# Designing a minibinder against a resolvase domain

The target is the N-terminal domain of a resolvase from Kibdelosporangium.

Target sequence: MSAHQENSRSQRDKPRPTGESSQLPPRVLYGYVRVAQGDRERAAALKTDLMAFCQTYGYMIGTVFSDFGVEDSDVARPGFSSLLDVCRLVGSYGVVVPSRTHLSAHEETLAVLLRQIRRTGAKLIAIDEFEASLNGATSTALDDTEEDSHRDDAPC

Starting binder: SLREEFDELMREMKKFLPGLPPEIADDFRDFIKNIRDWFDKYEAAGEDAEPALRYIILIARLTFRAFQGYANNYRRYYGKQ

The predicted pose of the binder on its target:
């Protein structure tokens, strides 16, 4: 029951939707969660949140890697290392996390972890930032409404 | 067929499960379930699904290799004697 899009549709002059480059394969994300030692309930809840995010925005979740009881300042993390391994194996896959602070609240360590992800070519999606970006676009539109006092075609 | 190839991969991956630390085994079972659900979903979509199904199989194979490293990393980190 599917109407296949014609290849000629990808025209030279058409506006390009943000992020769309292929019409067929799913965009795959790998998730990462970090929880207190033994806190499997929270890990499961966070995995559910990541999977729900992926379903909502049309991403395929490959898997979610977990770390238990690793400290904010720890760079050597078995779940995170496996995340990097898969990102290296398949190239430019994206990573999804609940927030950047979830990776680490220690800013120097966070910078190291983000650099490691970036070096694999993967994008990072932090759910809280992604959702704030959507709200920011909405807020910007509301602000423009209140700035209408300058809509007399002011050039700036 | 792609279904047969996928089913063979699933059988191969399930043989890996008994050797995993419990926490990794949970993640691996979730992975198997998720990848199967996505394969079934795209297969049910019918025509024009073949490239996506091939991609899902590729992702499953590569993720499986990553799980082998995951088990090793986990044992090294938590299994220090």
């Amino acid at each position: 029951m599917s109407a296949h899009q014609e290849n000629s549709r990808s025209q030279r002059d058409k506006p390009r939707p943000t992020g769309e480059s292929s019409q067929l394969p799913p965009r795959v994300l790998y998730g990462y969660v970090r929880v207190a030692q033994g806190d499997r309930e929270r890990a499961a809840a966070l995995k559910t949140d990541l999977m729900a995010f992926c379903q909502t925005y049309g991403y395929m979740i490959g898997t979610v890697f977990s770390d238990f009881g690793v400290e904010d300042s720890d760079v050597a993390r078995p779940g995170f290392s496996s995340l990097l391994d898969v990102c290296r194996l398949v190239g430019s896959y994206g990573v999804v996390v609940p927030s950047r602070t979830h990776l680490s609240a220690h800013e120097e360590t966070l910078a190291v972890l983000l650099r490691q992800i970036r070096r694999t070519g993967a994008k990072l999606i932090a759910i809280d930032e992604f959702e704030a970006s959507l709200n920011g676009a909405t807020s910007t539109a509301l602000d423009d409404t209140e700035e209408d006092s300058h809509r007399d075609d002011a050039p700036c | 067929s792609l279904r047969e190839e996928f089913d063979e991969l699933m059988r191969e991956m399930k043989k890996f499960l008994p050797g995993l630390p419990p926490e990794i085994a949970d993640d691996f079972r979730d992975f198997i379930k998720n990848i199967r659900d996505w394969f079934d979903k795209y297969e049910a979509a019918g025509e024009d699904a073949e490239p996506a199904l091939r991609y899902i199989i590729l992702i499953a194979r590569l993720t499986f290799r990553a799980f082998q490293g995951y088990a090793n990393n986990y044992r090294r980190y938590y299994g220090k004697q």

Every structure and every effect on binding described here comes from computation, not experiment.

## The binder's third helix and its loops

Q: On the binder's third helix, Tyr55 lies against target Pro25, Pro26 and Val28 and hydrogen-bonds to Tyr93, while Asn73 touches target Pro78. What does Y55F/N73R do?

A: It is predicted to strengthen binding, and this design becomes the parent sequence. Phe55 keeps the packing without the hydrogen bond. Arg73 reaches target Ser81 and forms a salt bridge with Asp85. The charge pair is a plausible cause, though neither replacement is tried alone.

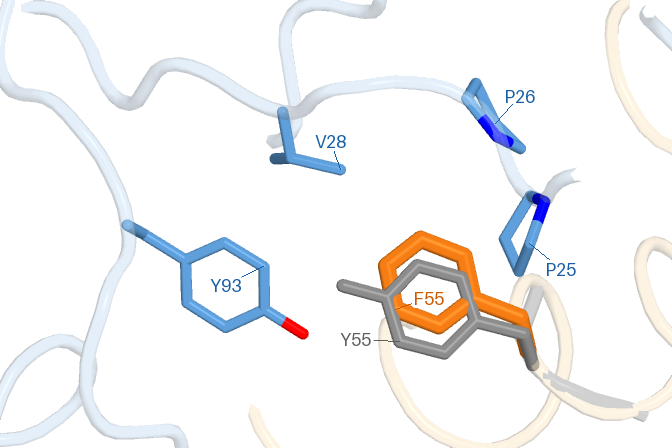
Y55F beside target Pro25, Pro26, Val28 and Tyr93, with the old side chain gray, the new one orange and target residues blue. The close-ups each come from a single predicted structure, whose polar contacts are dashed; the text follows the consensus of the predictions, so the two can differ.

Q: Binder Pro22, in a loop, grazes target Arg40, Ala66 contacts Val86, and Tyr78 rests on Phe68 and bonds to its backbone. How does P22G/A66M/Y78H fare?

A: Predicted affinity is about the same, so the parent sequence stays. Gly22 makes a backbone hydrogen bond to Arg40, Met66 reaches target Asp85, and His78 keeps the Phe68 bond while adding one to Gln37. Binder Tyr70 loses its bond to target Ser82, perhaps offsetting these gains.

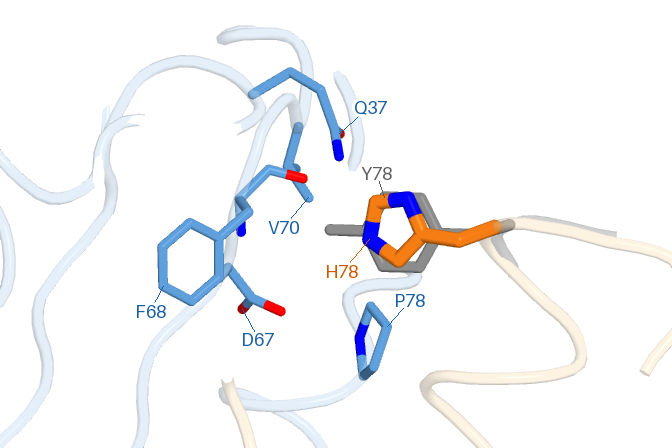
Y78H with target Gln37, Phe68 and Val70.

Q: Binder Asp48, in a loop, brushes target Gln23, Glu50 has no lasting contact, and Arg65 leans on Leu89. What follows from D48N/E50D/R65L?

A: Predicted binding hardly moves, and the design is set aside. Asn48 and Asp50 remain peripheral, and Leu65 only skims Leu89. These positions probably contribute little.

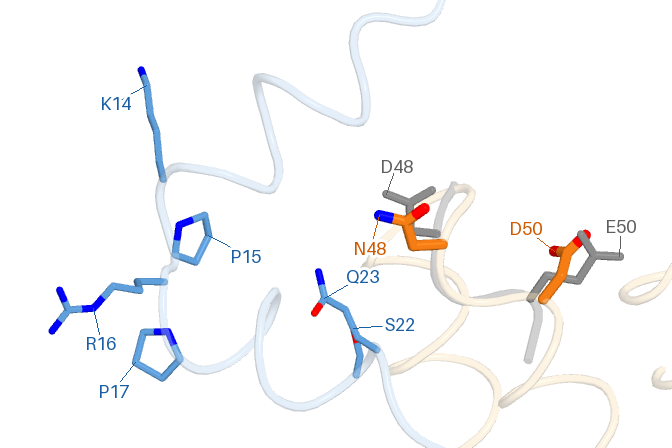
D48N/E50D near target Ser22 and Gln23.

Q: Binder Ala49 has no stable target partner. What if it changes along with Arg65, the neighbor of target Leu89, in A49V/R65K?

A: Again no real change is predicted, and neither replacement is kept. Val49 just reaches target Gln23, and Lys65 loosens the Leu89 contact, which seems dispensable.

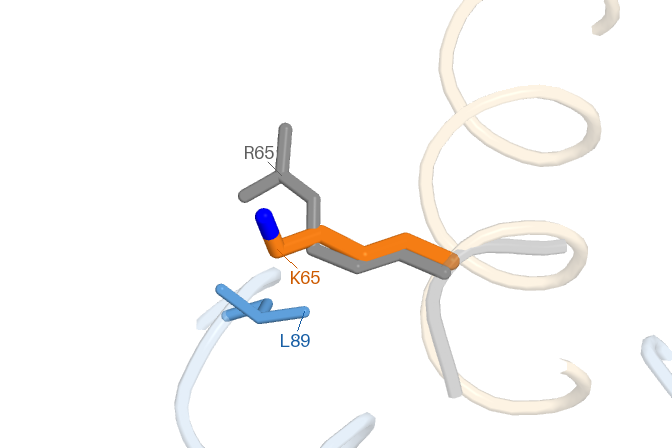
R65K beside target Leu89.

## The second helix and the target's strands

Q: Binder Glu23 lies against target Arg40 and Phe68. Asp27, on the second helix, forms a salt bridge with Lys47 and a hydrogen bond with Ser66, and Ile59 nestles against Val28, Val90 and Tyr93. What comes of E23V/D27Y/I59F?

A: Predicted affinity is far lower, and the design is dropped. Val23 keeps its neighbors, but Tyr27 gives up the salt bridge, and Phe59 trades Val90 and Tyr93 for target Tyr30 and Gly62. Removing acids beside basic target residues may hurt, as may the bulkier ring at 59. The effects cannot be separated.

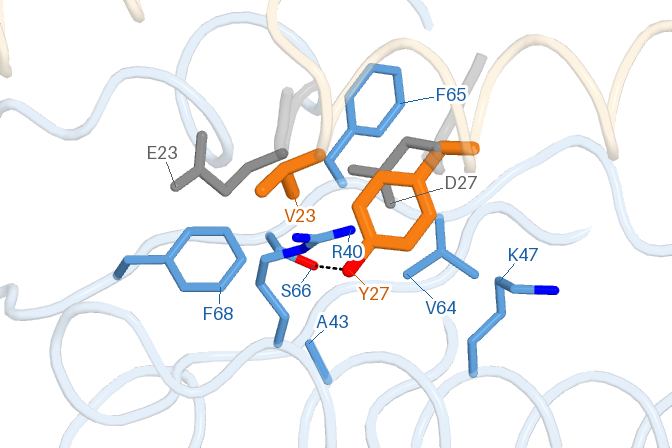
D27Y and E23V with target Arg40, Lys47, Ser66 and Phe68.

Q: Binder Asn34 hydrogen-bonds to the backbone of target Ile61, as Tyr78 does to that of Phe68. Does N34L/Y78F, which removes both polar groups, matter?

A: Not appreciably for predicted affinity, so the parent sequence remains. Leu34 settles against target Met51 and Ile61, while Phe78 makes only glancing contacts. New nonpolar packing may make up for the lost bonds.

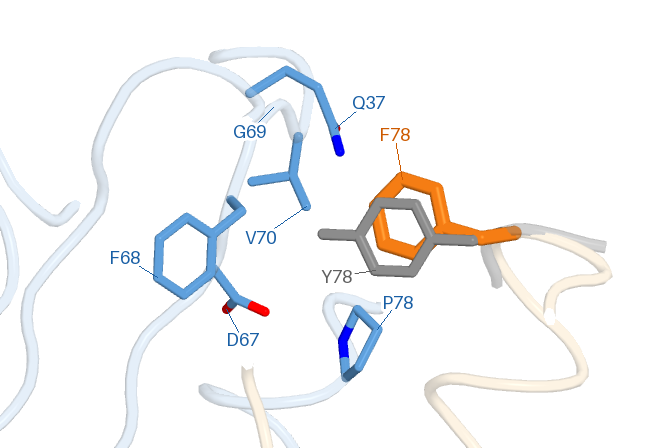
Y78F with target Gln37, Phe68, Gly69 and Val70.

## Around the target's Pro78 and Ser82

Q: Binder Glu47 makes no steady contact. Tyr70 covers target Phe65, Pro78, Gly79 and Ser82, with hydrogen bonds to Ser82 and the Ser66 backbone. What is the effect of E47A/Y70Q?

A: The design is predicted to bind about as well and is not adopted. Ala47 stays clear of the target. Gln70 preserves both bonds but leaves Phe65 and Pro78. Binder Ala66 and Phe67 now touch Phe65, possibly compensating for the missing ring.

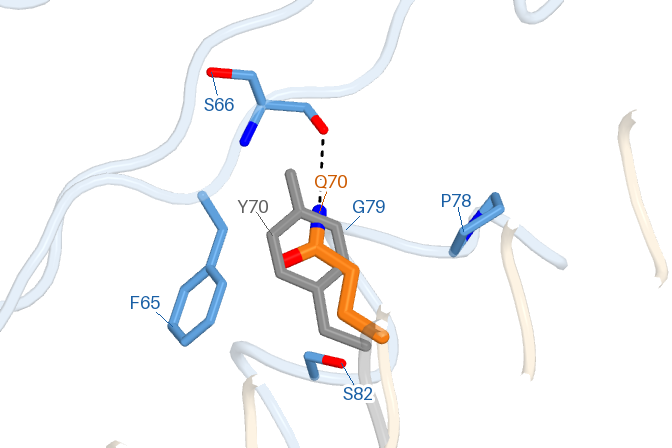
Y70Q with target Phe65, Ser66, Pro78, Gly79 and Ser82.

Q: Binder Thr63 hydrogen-bonds to target Tyr30 and touches the target's own Thr63. What if it changes together with Tyr70, over target Phe65 and Ser82, in T63H/Y70Q?

A: Predicted affinity holds level, and the parent sequence is unchanged. His63 retains the Tyr30 bond and reaches target Val86 and Leu89, while Gln70 now holds only Ser82. Position 63 apparently has room for a larger polar residue.

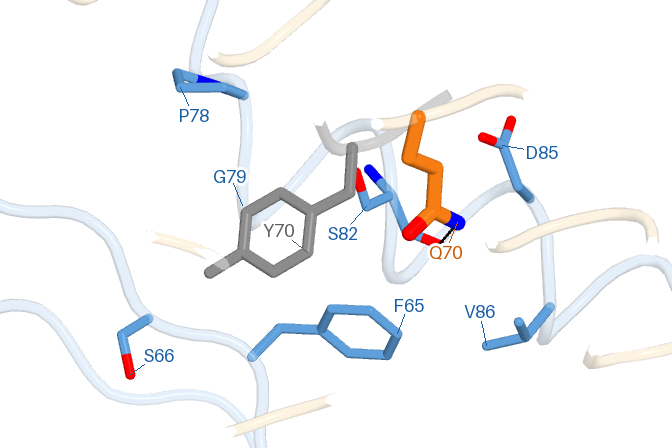
Y70Q with target Phe65, Ser82, Asp85 and Val86.

Q: Binder Phe31 contacts target Thr63, Tyr42 rests on Pro26, and Tyr70 offers its hydroxyl to the Ser66 backbone. Where does F31I/Y42E/Y70F lead?

A: To much the same predicted binding, so it is not carried forward. Ile31 still meets Thr63, Glu42 disengages, and Phe70 keeps the ring's packing without hydrogen bonds. Neither the ring at 42 nor the hydroxyl at 70 looks essential.

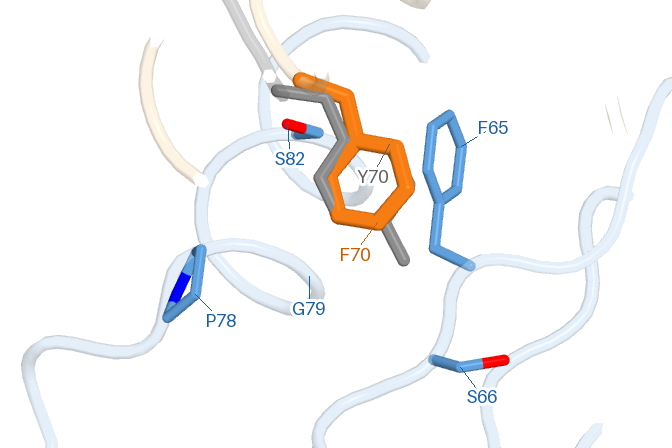
Y70F with target Phe65, Ser66, Pro78 and Ser82.

Q: Binder Ile35 touches target Met60 in the starting model, and Tyr77 lies across Val70 and Pro78 while hydrogen-bonding to Asp74. How does I35F/Y77K turn out?

A: It is predicted to weaken binding greatly and is discarded. Phe35 sits against target Gly62, and Lys77 retains only Pro78, forming no salt bridge with Asp74. Binder residues 31, 34 and 38 also lose contacts. The larger residue at 35 may displace the second helix, and lysine may cover the nonpolar patch poorly. Either could be responsible.

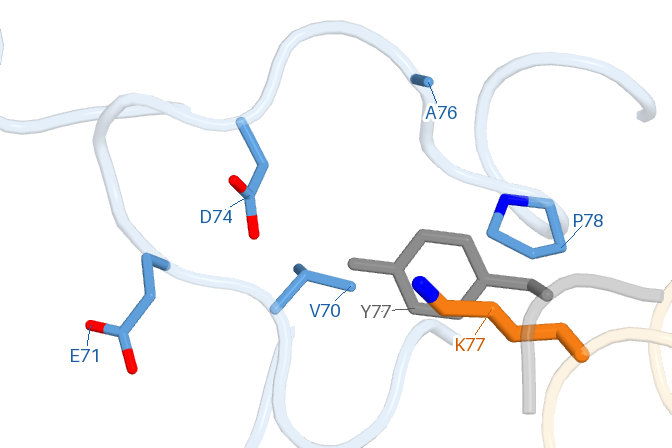
Y77K with target Val70, Asp74 and Pro78.

## The target's loop from Leu89 to Ser92

Q: Binder Trp38 meets target Pro26, Tyr59 and Met60, Leu62 sits against Leu89 and Val90, and Tyr74 grazes Phe68 and Pro78. What happens with W38Y/L62Q/Y74F?

A: Predicted affinity is higher, making this the new parent sequence. Tyr38 keeps Pro26 and Met60, and Phe74 settles onto Phe68. Gln62 hydrogen-bonds to target Tyr30, Ser92 and the Gly91 backbone while lying along Val86 and Leu89. An amide can both donate and accept hydrogen bonds, so it may satisfy polar groups that leucine cannot, although the credit belongs to the whole set.

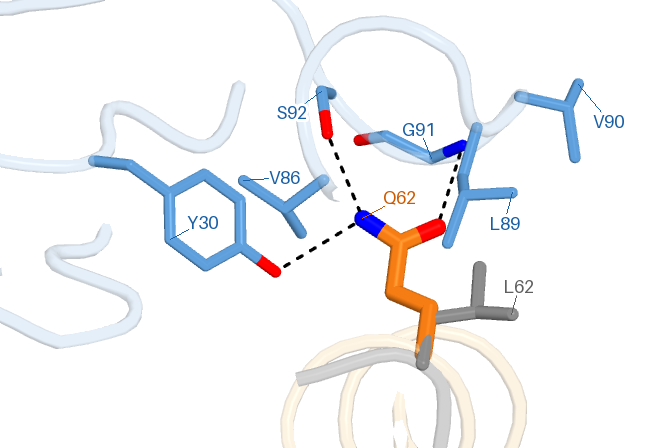
L62Q with target Tyr30, Val86, Leu89, Gly91 and Ser92.

Q: Binder Phe28 has no consistent target contact, and Leu58 now presses on target Val90. What about F28V/L58Q?

A: Binding is predicted to stay similar, and the design is passed over. Val28 remains out of contact, and Gln58 only brushes Val90 and Gly91. Packing from position 58 seems a minor contribution.

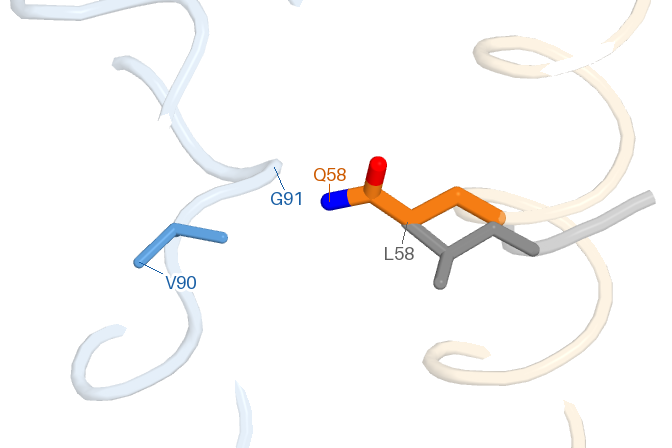
L58Q beside target Val90 and Gly91.

Q: Binder Ile59 now fits against target Val28 and Gly91, and Tyr78 still bonds to and rests on Phe68. What does I59L/Y78R bring?

A: Lower predicted affinity, so the parent sequence stands. Leu59 shifts from Gly91 toward target Tyr30, and Arg78 finds no steady partner. Histidine and phenylalanine were tolerated at 78, so a ring may matter there. Equally, both replacements of Ile59 appear in designs predicted to be weaker, so its shape may count.

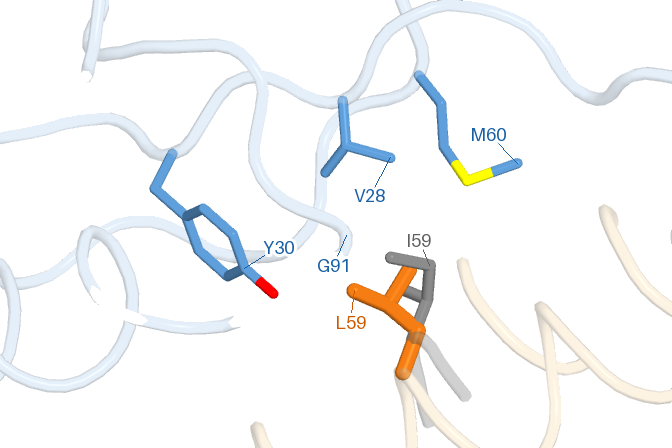
I59L with target Val28, Tyr30 and Gly91.

## Aromatic contacts and the target's Pro25 and Pro26

Q: Binder Tyr42 now touches target Pro25 and bonds to the Leu24 backbone, while Tyr70 still covers Phe65 and bonds to the Ser66 backbone. How does Y42A/Y70F compare?

A: Predicted affinity is essentially unchanged, and the replacements are not retained. Ala42 loses contact, while Phe70 maintains the packing. Once more, both hydrogen bonds appear optional.

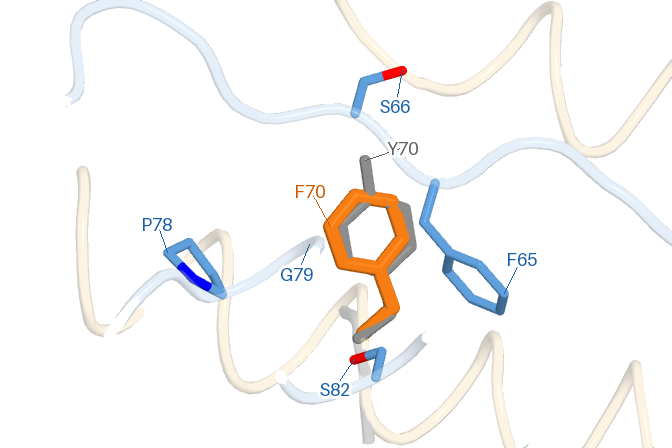
Y70F with target Phe65, Ser66, Gly79 and Ser82.

Q: Binder Phe55 lies against target Pro25, Val28 and Gly91, Arg65 now lacks a steady partner, and Phe74 contacts Phe68. What results from F55Y/R65Q/F74L?

A: The combination is predicted to weaken binding and is left behind. Tyr55 exchanges its packing for hydrogen bonds to the Val28 and Gly91 backbones, Gln65 skims target Leu89, and Leu74 loses Phe68. Since other changes at 65 were tolerated, lost ring packing at 55 or 74 is the likelier cause.

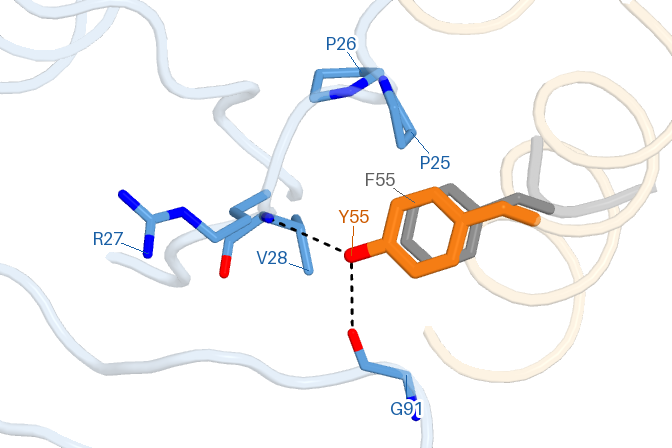
F55Y with target Pro25, Pro26, Val28 and Gly91.

Q: Binder Asn34 bonds to the backbone of target Ile61, and Glu47 sits free in its loop. What does N34S/E47A change?

A: Little in predicted binding, and the parent sequence continues. Ser34 loses the bond, probably being too short, and Ala47 just grazes target Gln23. As with leucine at 34, the bond seems expendable.

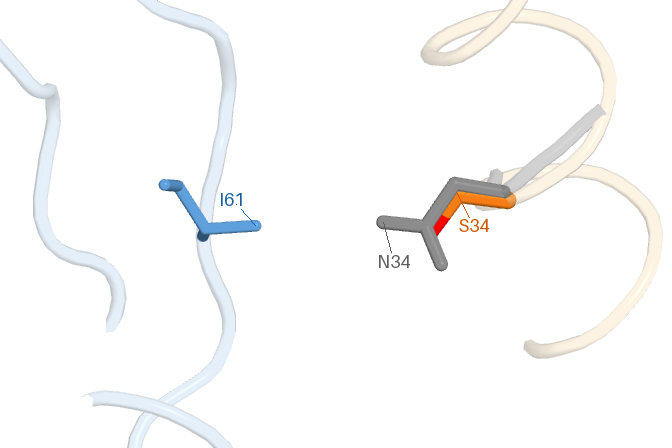
N34S beside target Ile61.

Q: Binder Tyr38 spans target Pro26 and Met60, and Arg65 has no firm contact. What is the outcome of Y38V/R65L?

A: Predicted affinity is comparable, so the design is not taken up. Val38 keeps Met60 but not Pro26, and Leu65 stays unengaged. A small hydrophobic residue may suffice at 38.

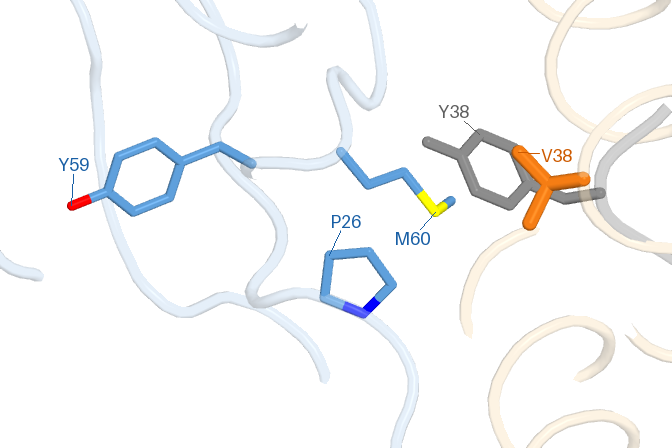
Y38V with target Pro26, Tyr59 and Met60.

Q: Binder Tyr42 contacts target Leu24 and Pro25, and Phe67 lies against target Thr63. How does Y42N/F67N do?

A: Predicted affinity is lower, and the parent sequence is kept. Asn42 only brushes target Gln23, and Asn67 scarcely reaches Thr63. Designs with glutamate or alanine at 42 held level, which suggests that losing the Phe67 ring is the greater cost.

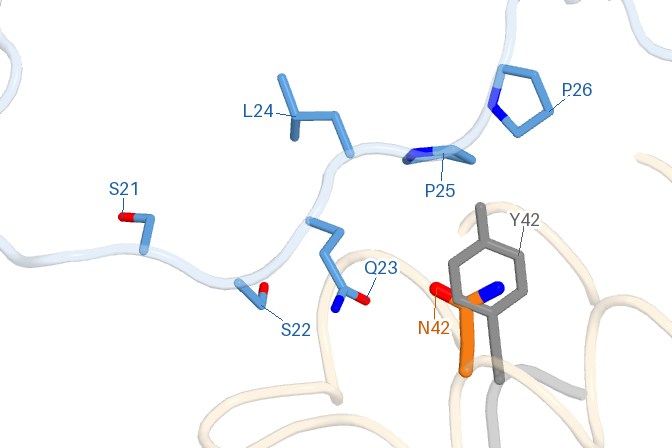
Y42N with target Gln23, Leu24, Pro25 and Pro26.

## What this target wants from a binder

The best design carries Y55F/N73R and W38Y/L62Q/Y74F. Its interface is modelled with confidence, and its predicted affinity is higher than that of the starting binder.

Final binder: SLREEFDELMREMKKFLPGLPPEIADDFRDFIKNIRDYFDKYEAAGEDAEPALRFIILIARQTFRAFQGYANRFRRYYGKQ

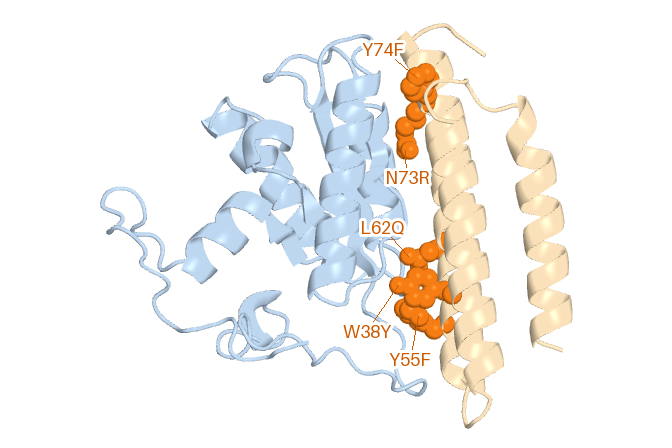
The final complex, with the target pale blue, the binder pale orange and side chains that differ from the start as orange spheres.

Because replacements always came in groups, preferences at single positions are inferences. The predictions favor an interface carried mainly by the binder's third helix, with nonpolar side chains on nonpolar patches: Phe55 and Ile59 around target Val28, Phe67 on target Thr63, Phe74 on Phe68, and the Tyr77 ring across Val70 and Pro78. They also favor polar residues where partners are within reach: binder Gln62 among target Tyr30, Gly91 and Ser92, Arg73 opposite Asp85, and acids at 23 and 27 facing Arg40 and Lys47.

There is latitude elsewhere. Binder position 63 accepts threonine or histidine against target Tyr30, position 70 accepts tyrosine, phenylalanine or glutamine, and position 78 accepts several rings. Positions 34, 38, 42, 47 to 50, 58 and 65 tolerate change with little predicted effect.

The predictions disfavor designs that put bulky rings at binder positions 35 or 59, reshape Ile59, remove the acids at 23 and 27, restore the hydroxyl at 55, or replace the rings at 67, 74, 77 or 78 with nonaromatic side chains.